# Mutating a nanobody against a siderophore-interacting protein

The starting design was a 121-residue nanobody (VHH), modelled against a siderophore-interacting protein C-terminal domain-containing protein from Micrococcales.

Starting nanobody: EVQLVESGGGVVQPGGSLRLSCAASGFTVSNYPIYWYRQAAGIERELIASIISDGIIRYVDSVKGRFTISRDNSENTMYLQMNSLRAEDTGLYYCAAFVELSGGGMYRLYWGQGTLVTVSS

Target: MLLSDVLPATIAWNPREGDSVLLGAVDADIAIAETVAATLPAKARGRIFLEVADASGIREFSAPGRVCVTWLRRDVGQSMRAAVDAWLAEMLPVEAEREHQVYAWVSGDRAAHALTSD

All structures and outcomes here were computed, and none was tested experimentally. Numbering runs sequentially along each chain rather than following an antibody scheme.

The nanobody's CDR3 lay along a target strand, with G105, Y107 and L109 making backbone hydrogen bonds to target V106, A104 and V102, respectively. Its F98 sat in a hydrophobic patch formed by target L88, L92, V102 and A104. Nanobody Y35, Y37, L47 and I52 covered the helical surface around target A89, L92 and P93, while framework R45 lay near the like-charged target R98.

Each step mutated the best design so far, and only improvements were carried forward.

## Step 1: F98->L + E100->W

In CDR3, F98 occupied the hydrophobic patch and E100 grazed target R110. My guess from the modelling was that the pair weakened binding. The variant had no reliable pose, so its contacts could not explain the loss.

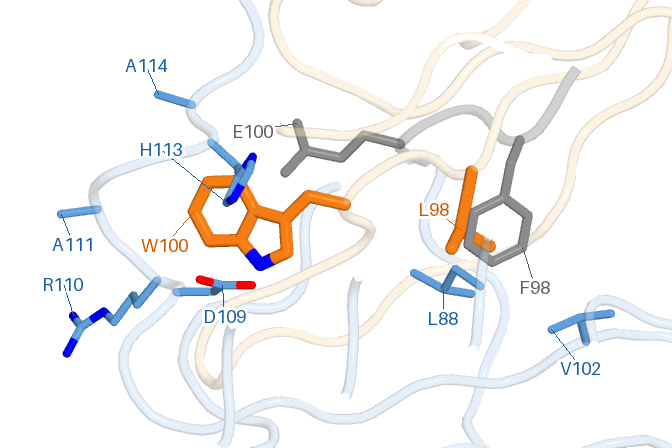
F98->L + E100->W, with old side chains gray, new ones orange and target residues, including L88, V102 and R110, blue. Dashes in these pictures mark polar contacts in a single prediction; the text follows the consensus of the predictions, so the two can differ.

## Step 2: D54->R + F98->L + M106->G

D54 in CDR2 had no lasting contact, F98 lay in the patch, and M106 in CDR3 rested on target P8 and W13. Modelled in complex, the variant seemed a weaker binder. Its placement was uncertain, though trimming two nonpolar side chains may have cost buried surface.

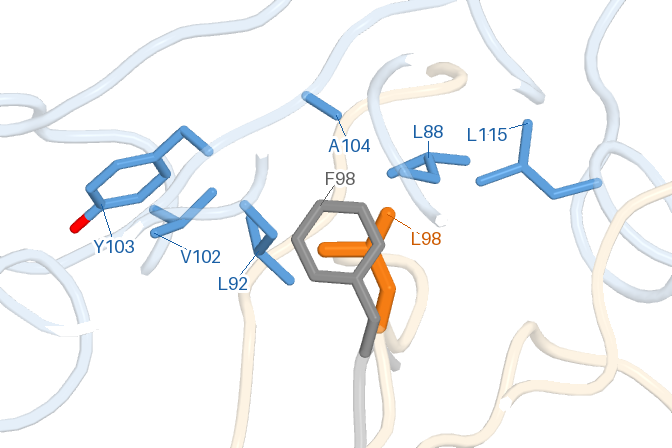
F98->L beside target L88, L92, V102 and A104.

## Step 3: N31->D + M106->P + Y107->M

N31 in CDR1 brushed target T116, and M106 touched target P8 and W13. Y107 lay against target A104, D109 and L115 and hydrogen-bonded to that aspartate. The predicted interaction lost strength against the starting design. No dependable pose emerged, but proline's restricted backbone may have suited the paired strand poorly.

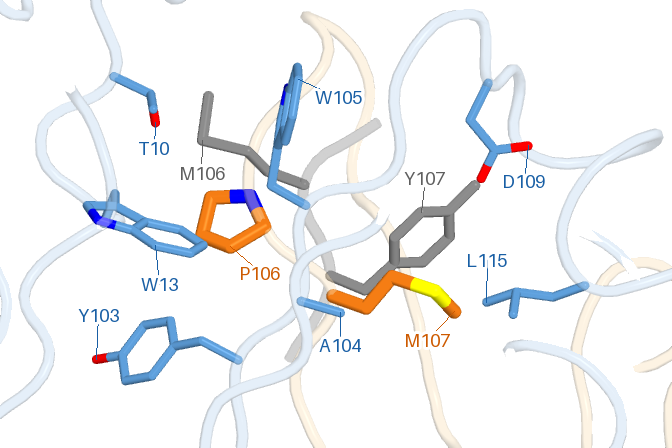
Y107->M + M106->P laid onto the earlier design's pose, with target W13, A104 and D109.

## Step 4: F98->L + E100->F + Y107->M

F98 and Y107 both met target A104, while E100 only skimmed target R110. Predicted binding after these mutations was weaker. The new contacts were uncertain; removing both aromatic rings from the strand's surroundings was a plausible cost.

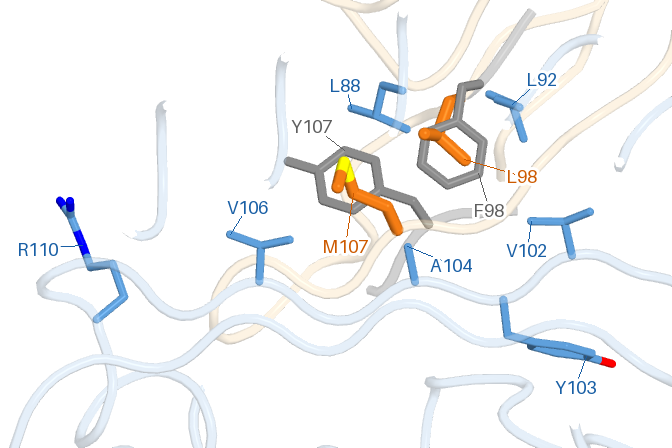
Y107->M + F98->L near target L88, L92, V102 and A104.

## Step 5: S53->N + M106->L + R108->L

S53 in CDR2 lightly touched target D85 and L115, M106 met target P8 and W13, and R108 in CDR3 lay along target Q101 and Y103. Against the starting design, the variant lost on predicted affinity. Without a trustworthy pose, the cause stayed open.

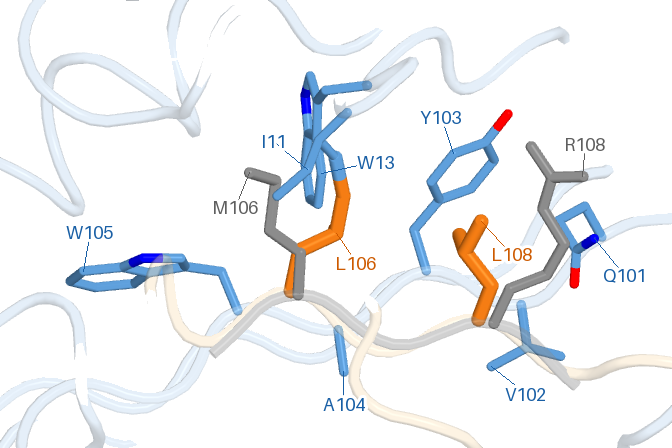
M106->L + R108->L with target W13, Q101 and Y103.

## Step 6: N31->D + Y32->Q + M106->P

In CDR1, N31 grazed target T116 and Y32 grazed target L115 and T116; M106 leaned on target P8 and W13. The model indicated impaired binding. It offered no firm pose, and because N31->D and M106->P had also appeared together in step 3, their effects could not be separated.

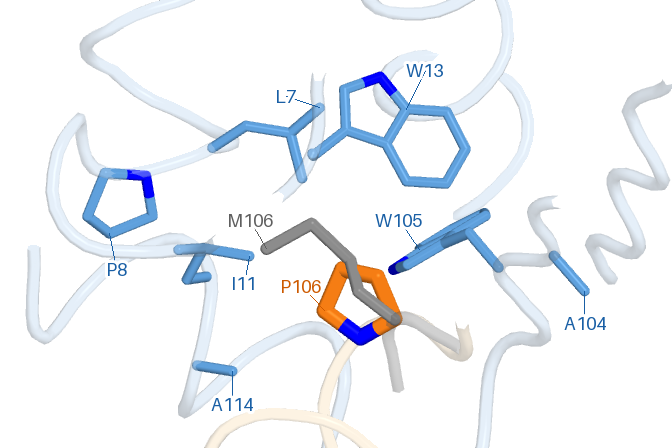
M106->P near target L7, P8 and W13.

## Step 7: Y32->V + Y107->W + L109->V

Y32 sat at the rim by target L115 and T116, while Y107 and L109 paired with target A104 and V102. My reading of the prediction was that these mutations weakened binding. The pose was unresolved, but resizing side chains along the paired strand may have spoiled its fit.

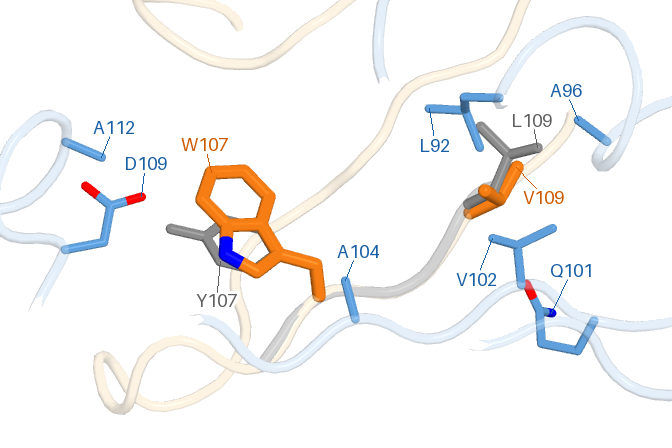
Y107->W + L109->V beside target A96, V102, A104 and D109.

## Step 8: N31->S + R58->M + L109->W

N31 brushed target T116, and R58 in CDR2 brushed target A89 and E90. L109 rested on target V102, its backbone bonded to target Q101 and V102. The modelled variant appeared to bind more weakly. It could not be placed reliably, so crowding by the bulky tryptophan was only a possibility.

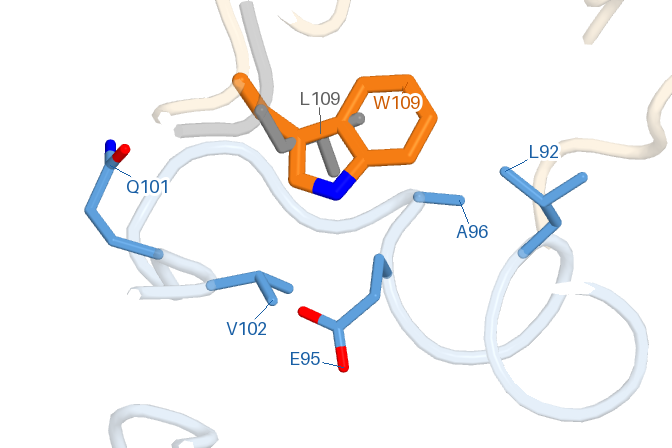
L109->W among target L92, A96, Q101 and V102.

## Step 9: E100->W + M106->G + Y107->M

E100 just reached target R110, M106 contacted target P8 and W13, and Y107 contacted target A104, D109 and L115. The computed interaction lost strength, leaving the start as the best design so far. No pose was convincing, although glycine's flexibility and the loss of the tyrosine might have loosened CDR3.

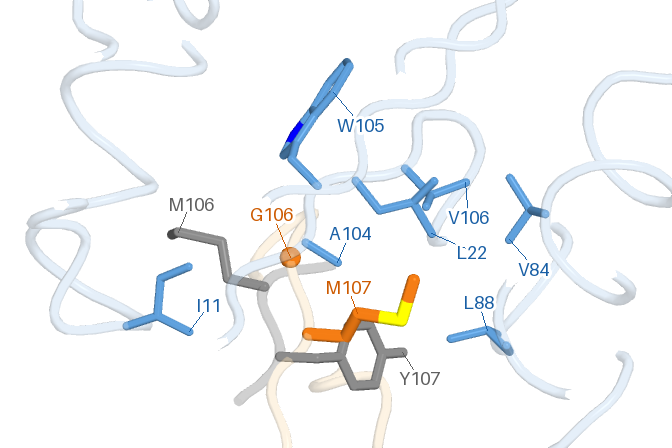
Y107->M + M106->G with target A104, W105 and V106.

## Step 10: R58->K + L101->W

R58 made glancing contact with target A89 and E90, and L101 in CDR3 touched target A12. Predicted binding after the pair was much stronger, and this became the best design so far.

K58 formed a salt bridge with target E90, and W101 spread across target A12, W13 and Y103. The backbone of framework L47 also gained a hydrogen bond to target E97. Lysine may have positioned its charge better than the longer arginine, while tryptophan offered more packing surface, but neither mutation was tried alone.

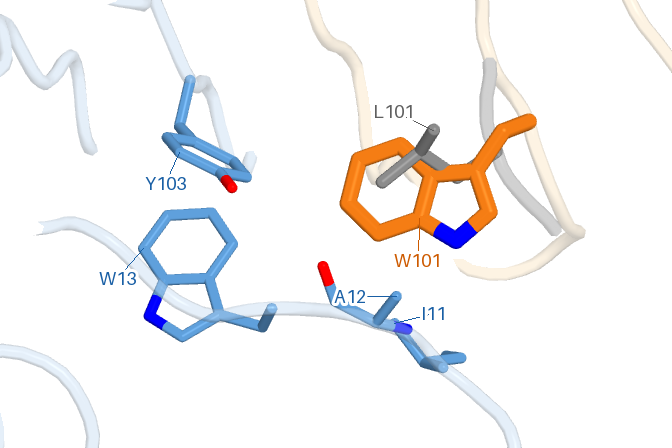
L101->W beside target I11, A12, W13 and Y103.

## Step 11: F98->L + W101->L

F98 filled the hydrophobic patch, and W101 covered target A12, W13 and Y103. Against the step 10 design, the variant lost on computed affinity and was dropped.

L98 scarcely reached target L88, V102 and A104, and L101 kept only target A12. The pose shifted: Y35 gained a hydrogen bond to the backbone of target L88, but Y37 and L47 lost contacts with target E97, as did L109 with target A96. Leucine seemed too small for the patch, though the change at 101 could also have contributed.

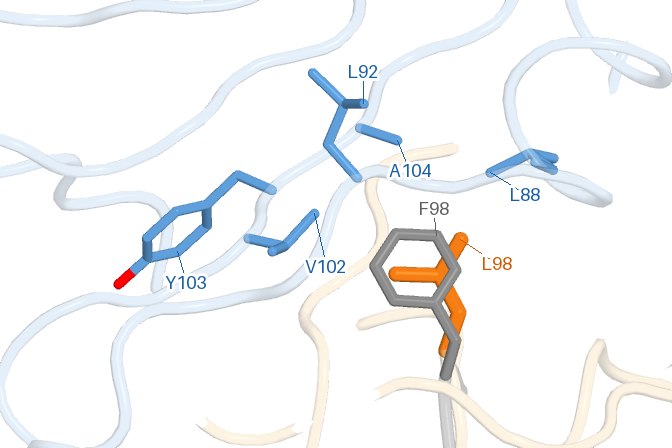
F98->L with target L88, L92, V102 and A104.

## Step 12: I52->Y + W101->L + M106->A

I52 in CDR2 rested on target A89, W101 on target A12, W13 and Y103, and M106 now on target L7 and W13. The model indicated improved binding, and the variant became the best design so far.

Y52 only skimmed target A89 and P93, L101 met target A12 and W13, and A106 kept contact with target W13. These sparser contacts did not explain the gain, but they suggested that tryptophan at 101 was dispensable in this combination.

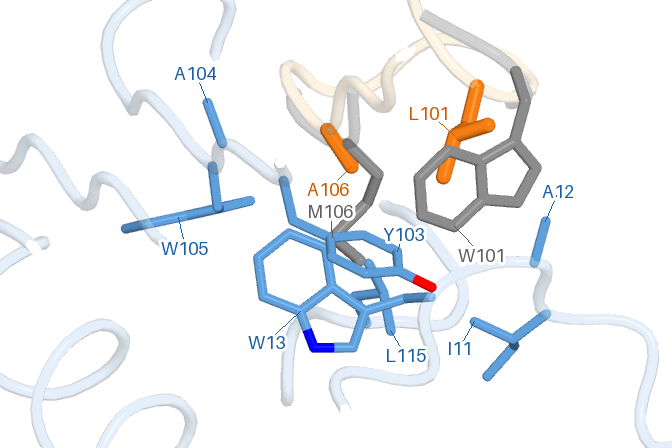
M106->A + W101->L near target A12, W13 and Y103.

## Step 13: Y52->M + F98->V + R108->T

Y52 grazed target A89 and P93, F98 occupied the patch, and R108 lay against target Y103. My guess from the model was that the combination weakened binding greatly. There was no credible pose, but valine was probably too short to span the patch.

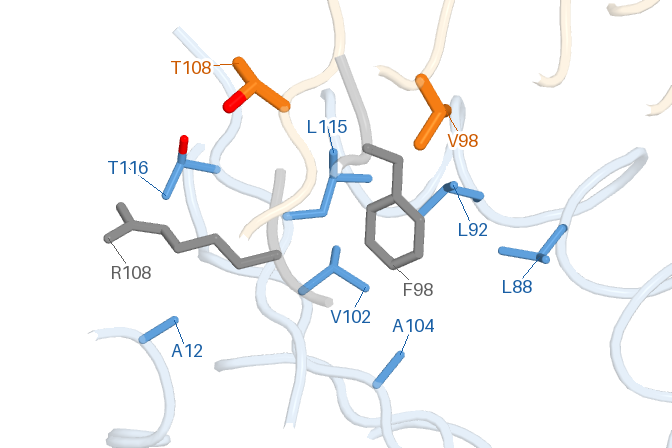
F98->V + R108->T with target L88, L92, V102 and A104.

## Step 14: F98->I + Y107->F + R108->F

F98 sat in the patch, Y107 paired with the backbone of target A104, and R108 touched target Y103. Modelled with the target, the variant seemed a far weaker binder. Its pose was uncertain; with all the replacements nonpolar, hydrophobicity alone appeared insufficient here.

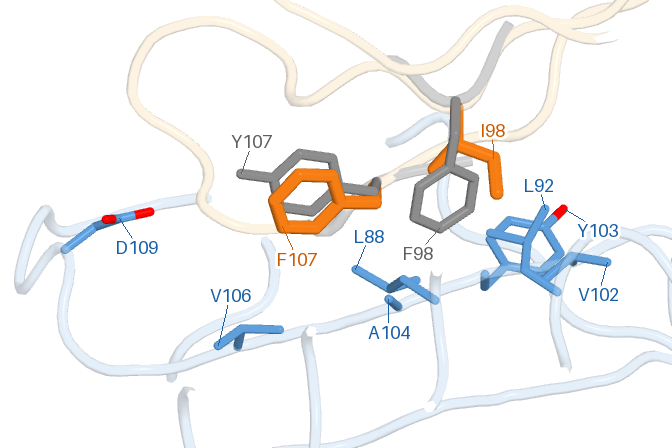
Y107->F + F98->I laid onto the earlier design's pose, with target L88, L92, A104 and D109.

## Step 15: Y35->L + K58->A + R108->Y

Y35 in CDR1 covered target L92 and P93, K58 paired with target E90, and R108 met target Y103. The predicted interaction lost much of its strength against the step 12 design.

L35 retained only target P93, and A58 had no steady partner. Y108 lay against target Q101 and Y103, hydrogen-bonding to the former, and A106 reached target I11. However, R45 lost contacts with target A96 and E97, and L101 with target A12. The combined losses along the helical surface probably outweighed the gains.

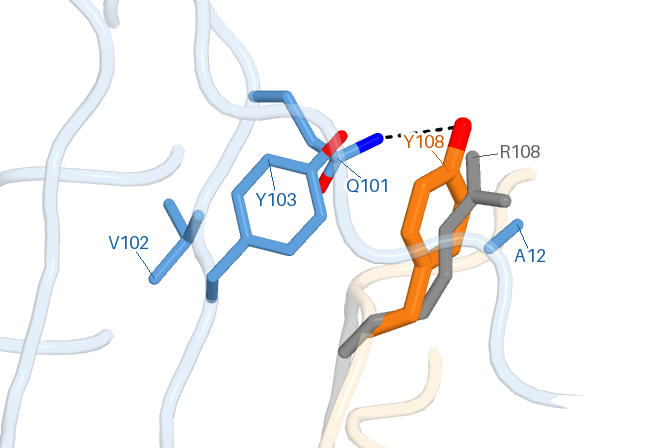
R108->Y beside target Q101, V102 and Y103.

## Step 16: F98->L + S102->Y

F98 contacted target L88, L92, V102 and A104, whereas S102 in CDR3 had no stable contact. Computed binding after the pair was much weaker. No reliable pose was found, but the result fitted the poor reach of leucine in step 11, without clearing the new tyrosine of blame.

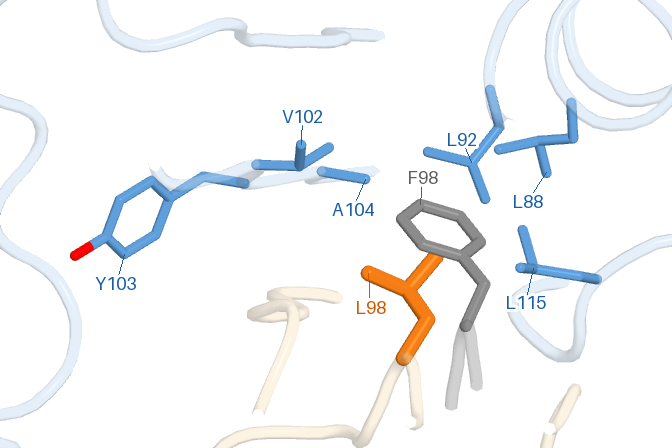
F98->L among target L88, L92, V102 and A104.

## Step 17: K58->H + G104->L + A106->F

K58 held the salt bridge to target E90, G104 in CDR3 brushed target W105 and V106, and A106 touched target W13. The variant roughly tied on predicted affinity, so the step 12 design stayed.

F106 reached target L3, L7, I11, W13, V36 and W105. The L104 backbone hydrogen-bonded to target W105, and S102 met target I11. Meanwhile H58 had no lasting contact, and L101 left target A12 and W13. The new packing may have just offset those losses.

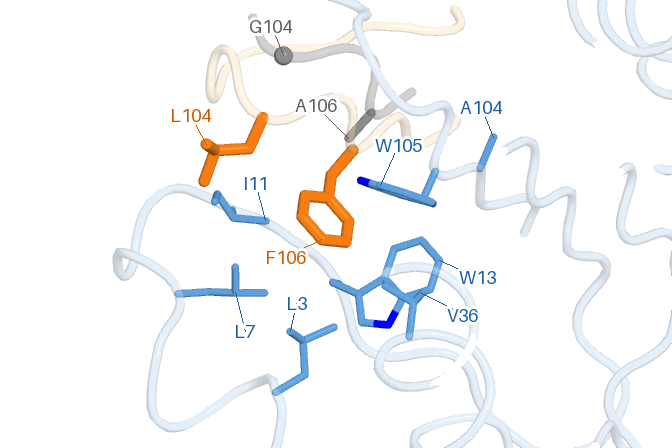
A106->F + G104->L with target L3, L7, I11, W13, V36 and W105.

## Step 18: Y52->R + S102->A + R108->H

Y52 lightly touched target A89 and P93, S102 had no regular partner, and R108 rested on target Y103. The model indicated severely impaired binding. It gave no dependable contacts to explain why.

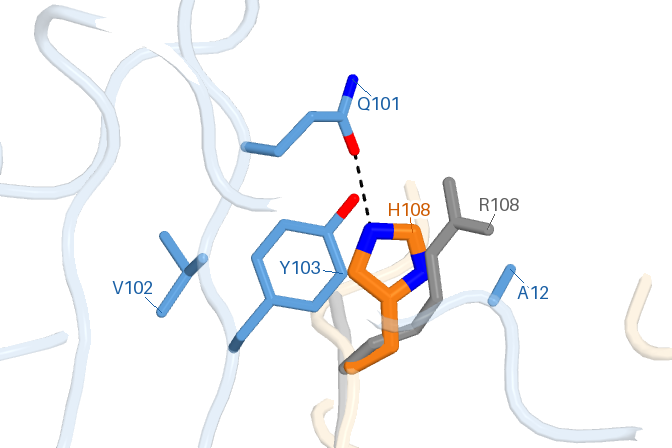
R108->H near target A12, Q101 and Y103.

## Step 19: G103->S + G105->N + Y107->I

In CDR3, G103 had no steady contact, while G105 and Y107 paired with the backbone of target V106 and A104. My reading of the prediction was that these mutations weakened binding sharply.

Both pairings survived. S103 met target P8, N105 touched target W105 and hydrogen-bonded to the backbone of target V106 and G108, and I107 lay against target A104 and A111. Elsewhere, Y35 lost target P93, and R45 lost its hydrogen bond to target A96. The local contacts did not explain so large a drop; replacing the glycines may have strained the loop.

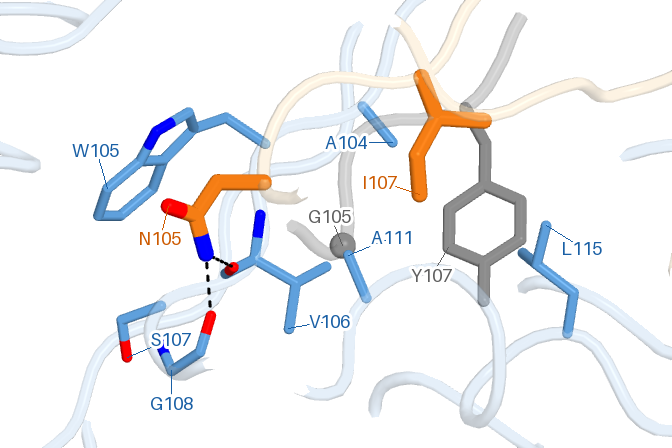
Y107->I + G105->N with target A104, W105, V106, G108 and A111.

## The final design: I52->Y + R58->K + M106->A

The step 12 design was the best overall, with a confidently modelled interface and far stronger predicted binding than the start. It carried K58 from step 10 and Y52 and A106 from step 12, with position 101 back to leucine.

Final nanobody: EVQLVESGGGVVQPGGSLRLSCAASGFTVSNYPIYWYRQAAGIERELIASIYSDGIIKYVDSVKGRFTISRDNSENTMYLQMNSLRAEDTGLYYCAAFVELSGGGAYRLYWGQGTLVTVSS

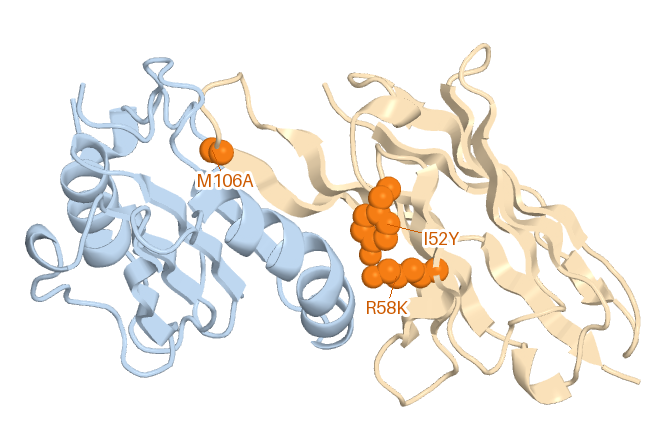
The whole final complex, with the target pale blue, the nanobody pale orange and the side chains of I52->Y + R58->K + M106->A as orange spheres.

## What the predictions favored

The predictions favored a CDR3 whose G105, Y107 and L109 paired with the target strand, beside an aromatic F98 spanning target L88, L92, V102 and A104. On the helical surface, they favored Y35 and Y37 around target P93, framework hydrogen bonds from Q39, R45 and L47 to target E99, A96 and E97, and a lysine at 58 facing target E90.

There was more latitude near target W13. In suitable combinations, binder position 101 accepted leucine or tryptophan, and 106 accepted alanine or phenylalanine. Tyrosine at 52 was retained without a clear structural role.

Because mutations always came in groups, the warnings are inferences. The predictions disfavored every variant with a smaller aliphatic residue at 98, glycine or proline at 106, or a replacement for Y107, R108 or L109. Overall, they favored keeping the aromatic anchor, the glycine-rich loop and the helical contacts together over adding local contacts at their expense.